Biochemist: The target is a DUF1292 domain-containing protein from Eggerthia catenaformis: MPKQIQTMTFDNKTYEIIGIFEYEEKEYIALLTNDKKEDVYLFEYYQENNHYELFDIPDDIFDDVAEEFEFIVENQLFD

The starting nanobody, numbered sequentially, is: DVQLQASGGGSVQAGGSLRLSCVASQNIFKGKIVGWYRQVPGSQRERVALIASGRIRYAGSVEGRFTISRDNAKNSIYLQMNNLKPEDSAVYYCRAVSEEAYWGQGTQVTVSS

A model of the two together, with the target as the first chain:
């Protein structure tokens, strides 16, 4: 069977979920757009009561969160 | 297999400019987190420039002097380096990260006084 790709919808766009990870007791999500840009986006990720919210990562910690994501991908630490 | 090839290094006097290029064997830069890193022998590899999540980020030591760009039609990213200083001497590496991570082979930059 083909591998299932987990997706989510945000701002009326569908994204592929690369993964969800934790950094300093907060969760973050990496999304891959399937539109013409096909960019990777990183957001703070919150889930409550079968709902999720995404927030922009503050500029002062963005580089650290991106570095953690890159480390996880390079070392194949997503399930 | 995907290959990243960095080029454009060389020797230049302080105050000079160089433009580094990184070409992918496949169209892999579109939609990736991409960056340039540098390393001097005996030190850790340090990030110099990054394009991620619609943001462009620079190390403080190069801000205002270096510019990262991406040309998806040419499967390339670039690093324009202006007003070079001897402390910019290093091996420079390009990188792309999404579901997988790729490193380029390094290109040497040497800046003399």
């Amino acid at each position: 069977m083909p591998k299932q790709i987990q997706t989510m919808t945000f701002d009326n766009k569908t994204y592929e979920i690369i993964g969800i990870f934790e950094y300093e007791e907060k969760e973050y999500i990496a999304l891959l757009t399937n539109d013409k840009k096909e960019d990777v986006y990183l957001f703070e990720y919150y889930q409550e009561n079968n709902h999720y919210e995404l927030f922009d990562i503050p500029d002062d910690i963005f580089d650290d969160v991106a570095e953690e994501f890159e480390f996880i991908v390079e070392n194949q630490l997503f399930d | 297999d995907v290959q990243l090839q960095a080029s454009g290094g060389g020797s230049v006097q302080a105050g000079g400019s160089l433009r580094l290029s990184c070409v992918a064997s496949q169209n892999i830069f579109k939609g990736k987190i991409v960056g340039w890193y540098r390393q001097v022998p005996g030190s850790q590899r340090e990030r110099v420039a990054l394009i991620a999540s619609g943001r462009i980020r620079y190390a403080g030591s190069v801000e205002g002097r270096f510019t990262i760009s991406r040309d998806n039609a040419k499967n390339s990213i670039y690093l324009q380096m202006n007003n070079l200083k001897p402390e910019d001497s290093a091996v420079y590496y390009c990188r792309a990260v999404s579901e997988e991570a790729y490193w380029g082979q390094g290109t040497q930059v040497t800046v003399s006084s």

Structural biologist: All the structures and binding changes here are computed predictions, not laboratory measurements.

Biochemist: What happens to binding with phenylalanine in place of the nanobody's Arg57 (CDR2) and glycine in place of Ala101 (CDR3)?

Structural biologist: Neither old residue has assignable contacts, because the starting design has no reliable pose. Binding likely goes down. The mutant also lacks a pose, so the cause is unclear, and the start remains the working design.

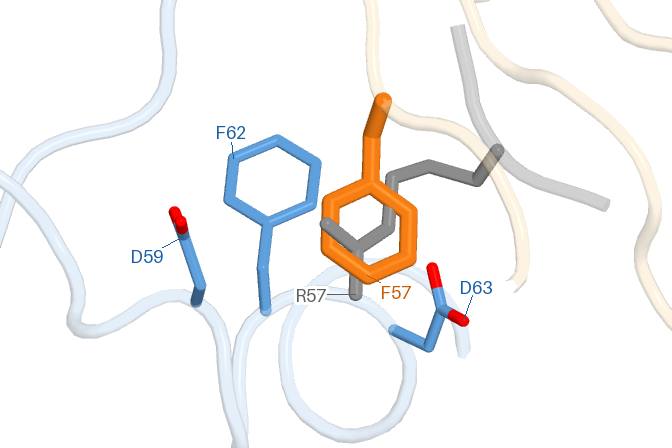
Phenylalanine (orange) in place of Arg57 (gray), with target Asp59, Phe62 and Asp63 (blue). The close-ups each come from a single predicted structure, whose polar contacts are dashed; the discussion ignores those that don't recur across predictions.

Biochemist: How would binding shift with tyrosine in place of Gly31 (CDR1) and glutamine in place of Glu100 (CDR3)?

Structural biologist: It would probably strengthen, making this the working design. A pose emerges, with Tyr31 grazing target Val40 and Gln100 grazing target Val73. Such light contacts explain little, though shedding a negative charge may suit this acidic target.

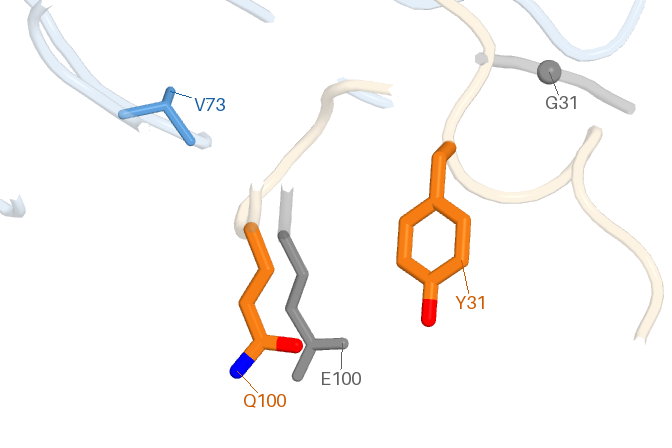
Tyr31 and Gln100 with target Val73, the old binder overlaid on the new pose.

Biochemist: Is the binder improved by arginine in place of Ser53 and methionine in place of Arg55?

Structural biologist: In CDR2, Ser53 hydrogen-bonds to target Asp39, Val40 and Leu42, while Arg55 forms a salt bridge with target Asp59. Predicted binding worsens greatly, and no dependable pose remains. Crowding at 53 or losing the bridge could be responsible.

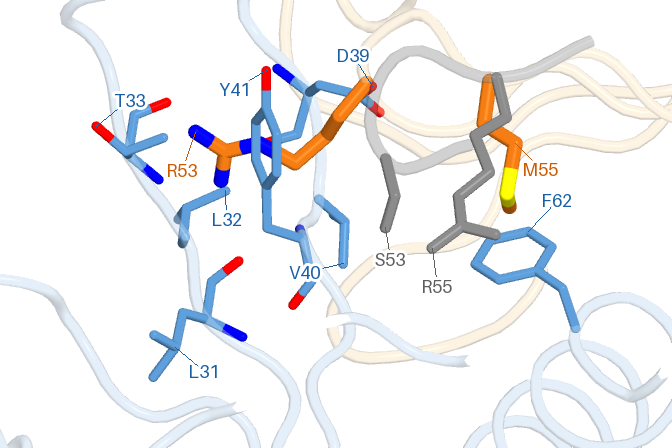
Arg53 and Met55 overlaid on the earlier pose, with target Asp39, Val40 and Phe62.

Biochemist: Do histidine in place of Lys32 and serine in place of Ala101 leave binding unchanged?

Structural biologist: Lys32 brushes target Glu38, Asp39 and Val40; Ala101 rests against target Glu74. Predicted binding goes up, and both mutations are kept. His32 only skims target Val40, but Ser101 adds a hydrogen bond to target Glu74. That may help, although contacts also shift elsewhere.

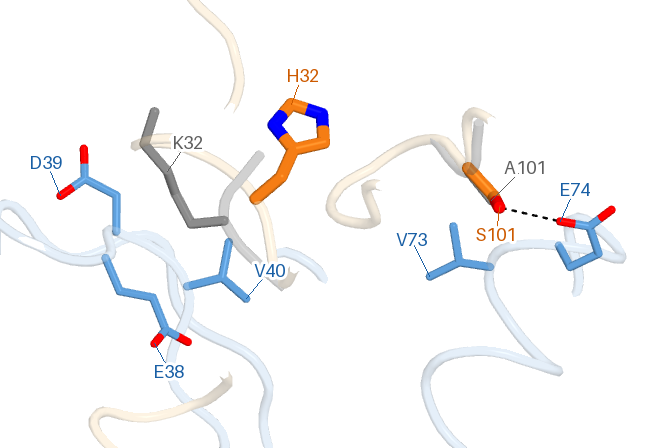
His32 and Ser101 with target Val40 and Glu74.

Biochemist: Is a mutant with glutamine in place of Arg57 and lysine in place of Arg95 a poorer binder?

Structural biologist: Arg57 forms salt bridges with target Asp59 and Asp63, as CDR3's Arg95 does with target Glu70 and Glu74. The prediction is a far poorer binder, without a settled pose. Glutamine lacks the charge, and lysine may not span two carboxylates as arginine can.

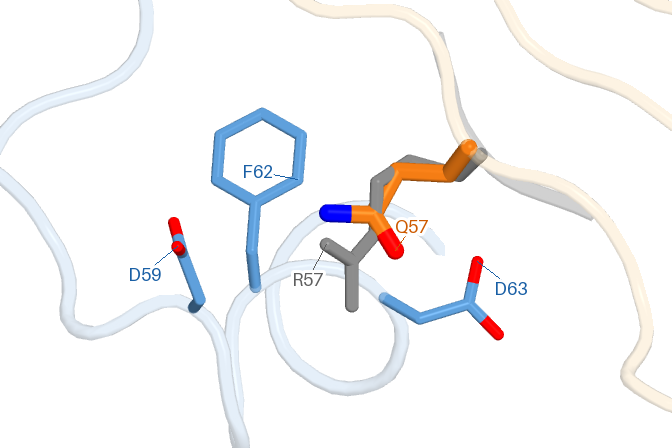
Gln57 with target Asp59, Phe62 and Asp63.

Biochemist: What happens with serine in place of Lys30 and arginine in place of Leu50?

Structural biologist: Lys30, in CDR1, grazes target Glu38 and Asp39; Leu50, in CDR2, grazes target Phe62, Ala66 and Glu70. Binding likely rises sharply, and both mutations join the working design. Ser30 hydrogen-bonds to the backbone of the target's loop at Lys36, Glu38 and Asp39. Arg50 forms salt bridges with Asp63 and Glu70 on the target's helix. Both trade glancing contacts for specific polar ones, so either could drive the gain.

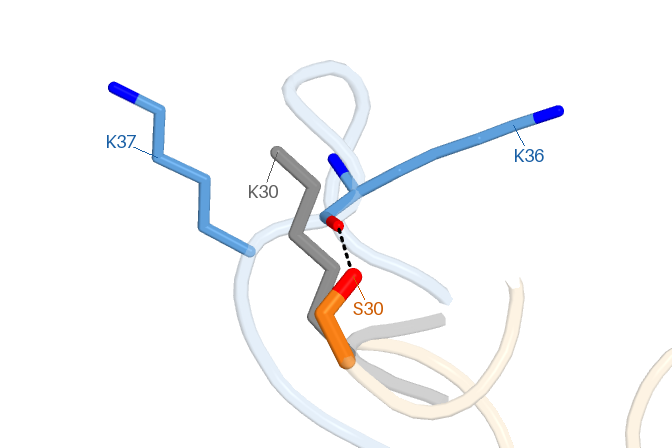
Ser30 with target Lys36 and Lys37.

Biochemist: How would binding shift with asparagine in place of Ser30 and lysine in place of Val97?

Structural biologist: Ser30 holds that loop, and CDR3's Val97 lies against target Glu70 and Val73. Binding would likely weaken greatly, with the pose becoming uncertain. Both sites may prefer compact side chains, despite the acids near 97.

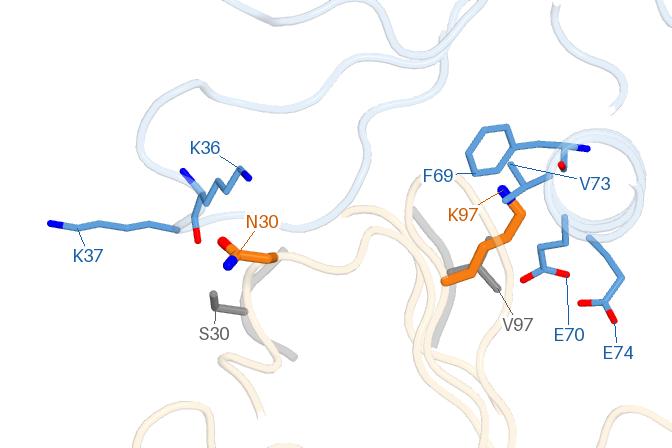
Asn30 and Lys97 overlaid on the earlier pose, with target Lys36, Lys37, Glu70 and Val73.

Biochemist: Is the binder improved by isoleucine in place of Ser53 and asparagine in place of Arg95?

Structural biologist: Ser53 bonds to the target backbone at Val40 and Leu42; Arg95 pairs with target Glu70 and Glu74. Modelled binding is much worse, with no clear docking. Isoleucine has no hydroxyl and asparagine no charge, and either loss could matter.

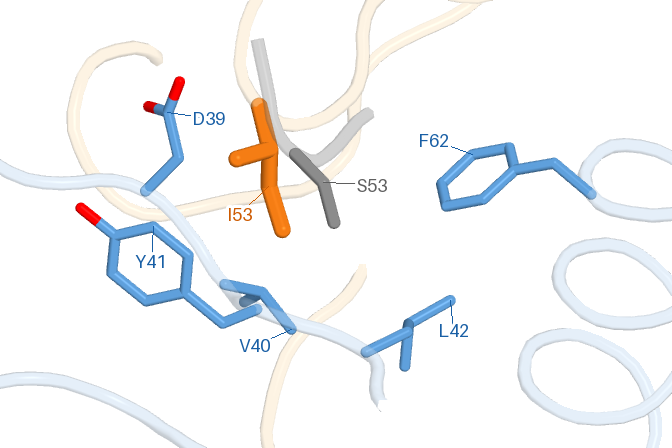
Ile53 with target Val40, Leu42 and Phe62.

Biochemist: Do tyrosine in place of Ala52 and tryptophan in place of Gln100 leave binding unchanged?

Structural biologist: CDR2's Ala52 sits against target Phe62, while Gln100 hardly reaches target Val73. Predicted binding drops steeply, and the mutant cannot be placed reliably. A ring may not fit where alanine's methyl does, though tryptophan could contribute.

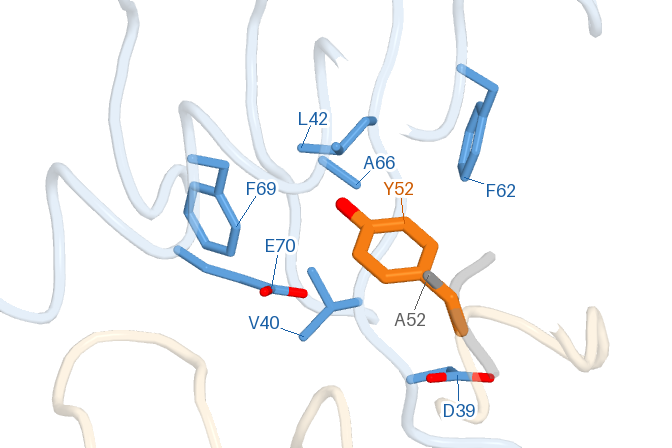
Tyr52 with target Leu42, Phe62 and Phe69.

Biochemist: Is a mutant with glutamine in place of Ser30 and leucine in place of Ile51 a poorer binder?

Structural biologist: Ser30 bonds to the target loop, whose Asp39 Ile51 just brushes. A far poorer binder is expected. Leu51 keeps that light touch, but Gln30 loses the hydrogen bonds and neighbouring Tyr31 leaves target Lys36. The longer side chain probably disturbs the fit against the loop.

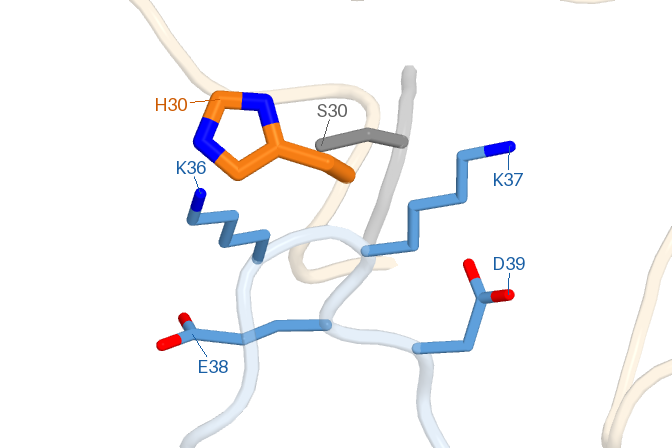
His30 with target Lys36, Lys37, Glu38 and Asp39.

Biochemist: Against the same working design, and tried just before that glutamine mutant, what about histidine in place of Ser30 and glycine in place of Ser101?

Structural biologist: These serines hydrogen-bond to the target's loop and its Glu74, respectively. Binding likely falls a long way, and no trustworthy pose survives. Histidine may be too bulky, while glycine removes a hydroxyl and may loosen CDR3.

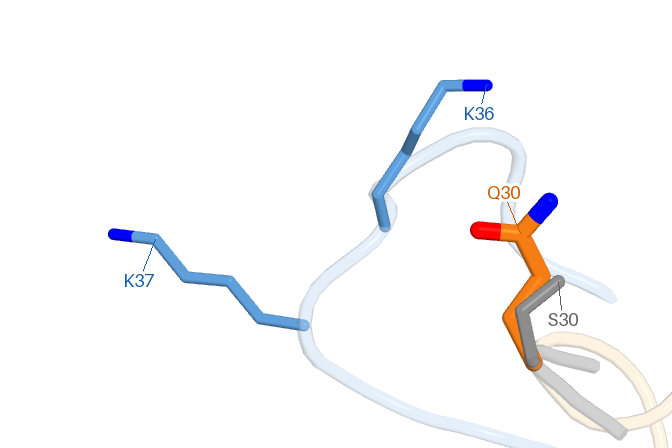
Gln30 with target Lys36 and Lys37.

Biochemist: How would binding shift with leucine in place of Ile33 and glycine in place of Arg95?

Structural biologist: CDR1's Ile33 nestles against target Val40 and Phe69; Arg95 bridges target Glu70 and Glu74. Binding would likely weaken greatly. Leu33 meets target Phe69 and Glu70, Gly95 makes no lasting contact, and Ser30 loses bonds to the loop. A new salt bridge from binder Arg45 to target Glu74 apparently cannot compensate.

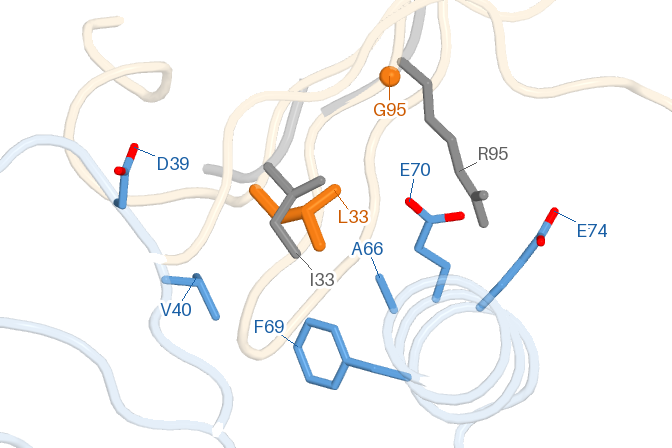
Leu33 and Gly95 with target Val40, Phe69, Glu70 and Glu74.

Biochemist: Is the binder improved by tryptophan in place of Ala52 and phenylalanine in place of Val97?

Structural biologist: Ala52 contacts target Phe62, and Val97 target Glu70 and Val73. Predicted binding worsens severely, leaving no definite pose. Large rings plausibly overfill these sites along the helix.

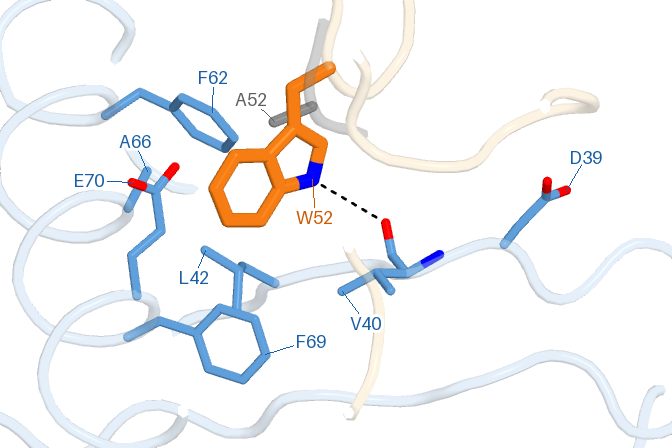
Trp52 with target Leu42, Phe62 and Phe69.

Biochemist: Do isoleucine in place of Gly54 and aspartate in place of Ser98 leave binding unchanged?

Structural biologist: Gly54, in CDR2, skims target Asp39; Ser98, in CDR3, skims target Ile18, Val40, Phe69 and Val73. Computed binding falls sharply, and the pose is unresolved. Aspartate may bury a charge among hydrophobic residues, or isoleucine may strain the CDR2 turn.

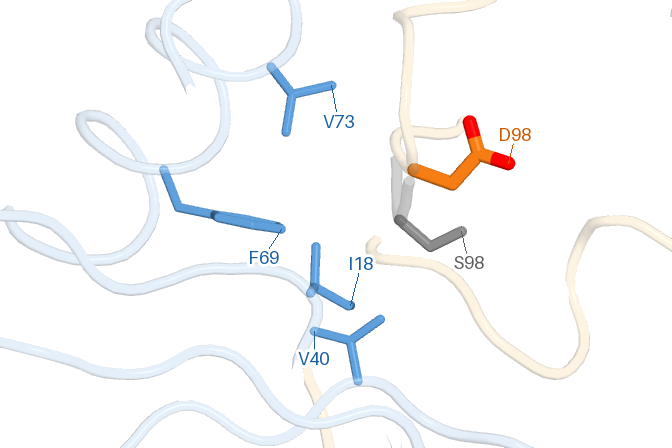
Asp98 with target Ile18, Val40, Phe69 and Val73.

Biochemist: Is a mutant with tyrosine in place of His32 and alanine in place of Ser101 a poorer binder?

Structural biologist: His32 lightly touches target Asp39, and Ser101 hydrogen-bonds to target Glu74. The mutant is predicted to be far poorer. Tyr32 makes only faint contacts, Ala101 loses the hydrogen bond, and binder Ser30 and Arg57 lose interactions too. This fits a useful hydroxyl at 101 without isolating it.

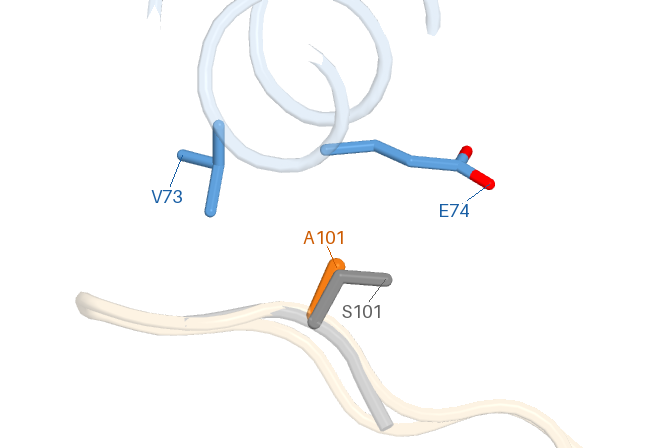
Ala101 with target Val73 and Glu74.

Biochemist: What happens with proline in place of Ser30 and leucine in place of Arg50?

Structural biologist: Ser30 grips the target loop, and Arg50 pairs with target Asp63 and Glu70. Binding likely drops steeply. Pro30 retains only a backbone bond to target Asp39, and Leu50 scarcely reaches the helix. Both losses probably contribute.

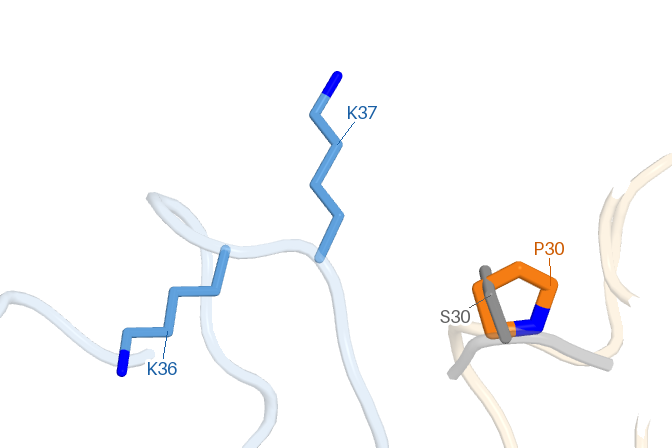
Pro30 with target Lys36 and Lys37.

Biochemist: How would binding shift with proline in place of Arg55 and asparagine in place of Val97?

Structural biologist: Arg55 engages target Ile57, Asp59 and Phe62; Val97 leans on target Glu70 and Val73. Binding would likely be far weaker, and no convincing pose appears. Proline forfeits a salt bridge, and asparagine may suit valine's nonpolar contact poorly.

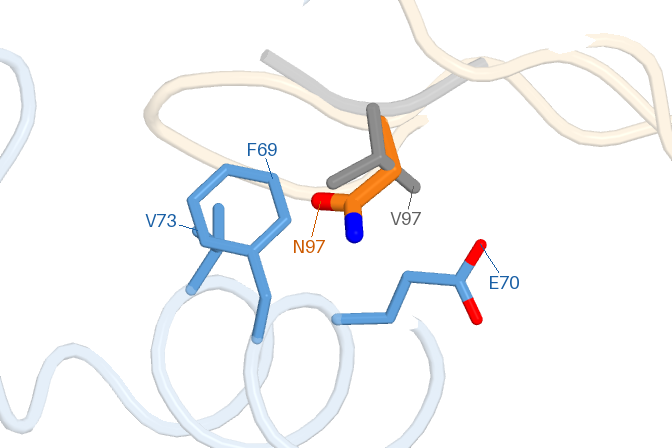
Asn97 overlaid on the earlier pose, with target Phe69, Glu70 and Val73.

Biochemist: Which design is best overall?

Structural biologist: The working design carrying Ser30, Tyr31, His32, Arg50, Gln100 and Ser101, which has a confident pose and is predicted to bind far better than the start: DVQLQASGGGSVQAGGSLRLSCVASQNIFSYHIVGWYRQVPGSQRERVARIASGRIRYAGSVEGRFTISRDNAKNSIYLQMNNLKPEDSAVYYCRAVSEQSYWGQGTQVTVSS

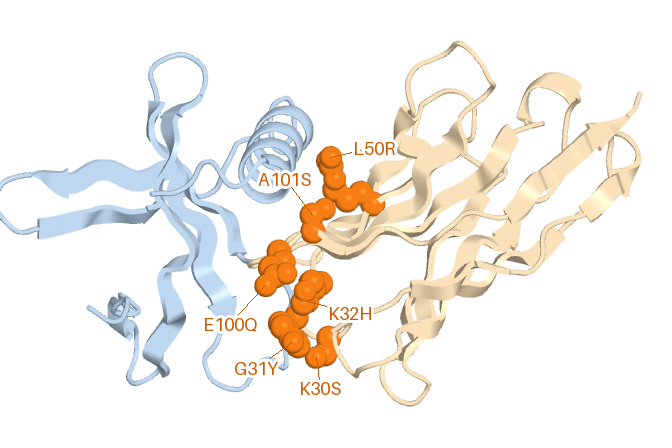
The final complex, target pale blue and binder pale orange, with mutated side chains as orange spheres.

Biochemist: What does this target want from a binder?

Structural biologist: The predictions favor arginines at binder positions 50, 55, 57 and 95, facing the target's acidic Asp59, Asp63, Glu70 and Glu74. They favor serines at 30 and 53 for hydrogen bonds to the target backbone, and at 101 for target Glu74. Nonpolar Ile33, Ala52 and Val97 cover the target's Val40, Phe62, Phe69 and Val73.

They disfavor removing those arginines, replacing those serines, putting rings at 52, or bringing charge to 97 or 98. Because the mutations all come in pairs, each single-position preference remains an inference.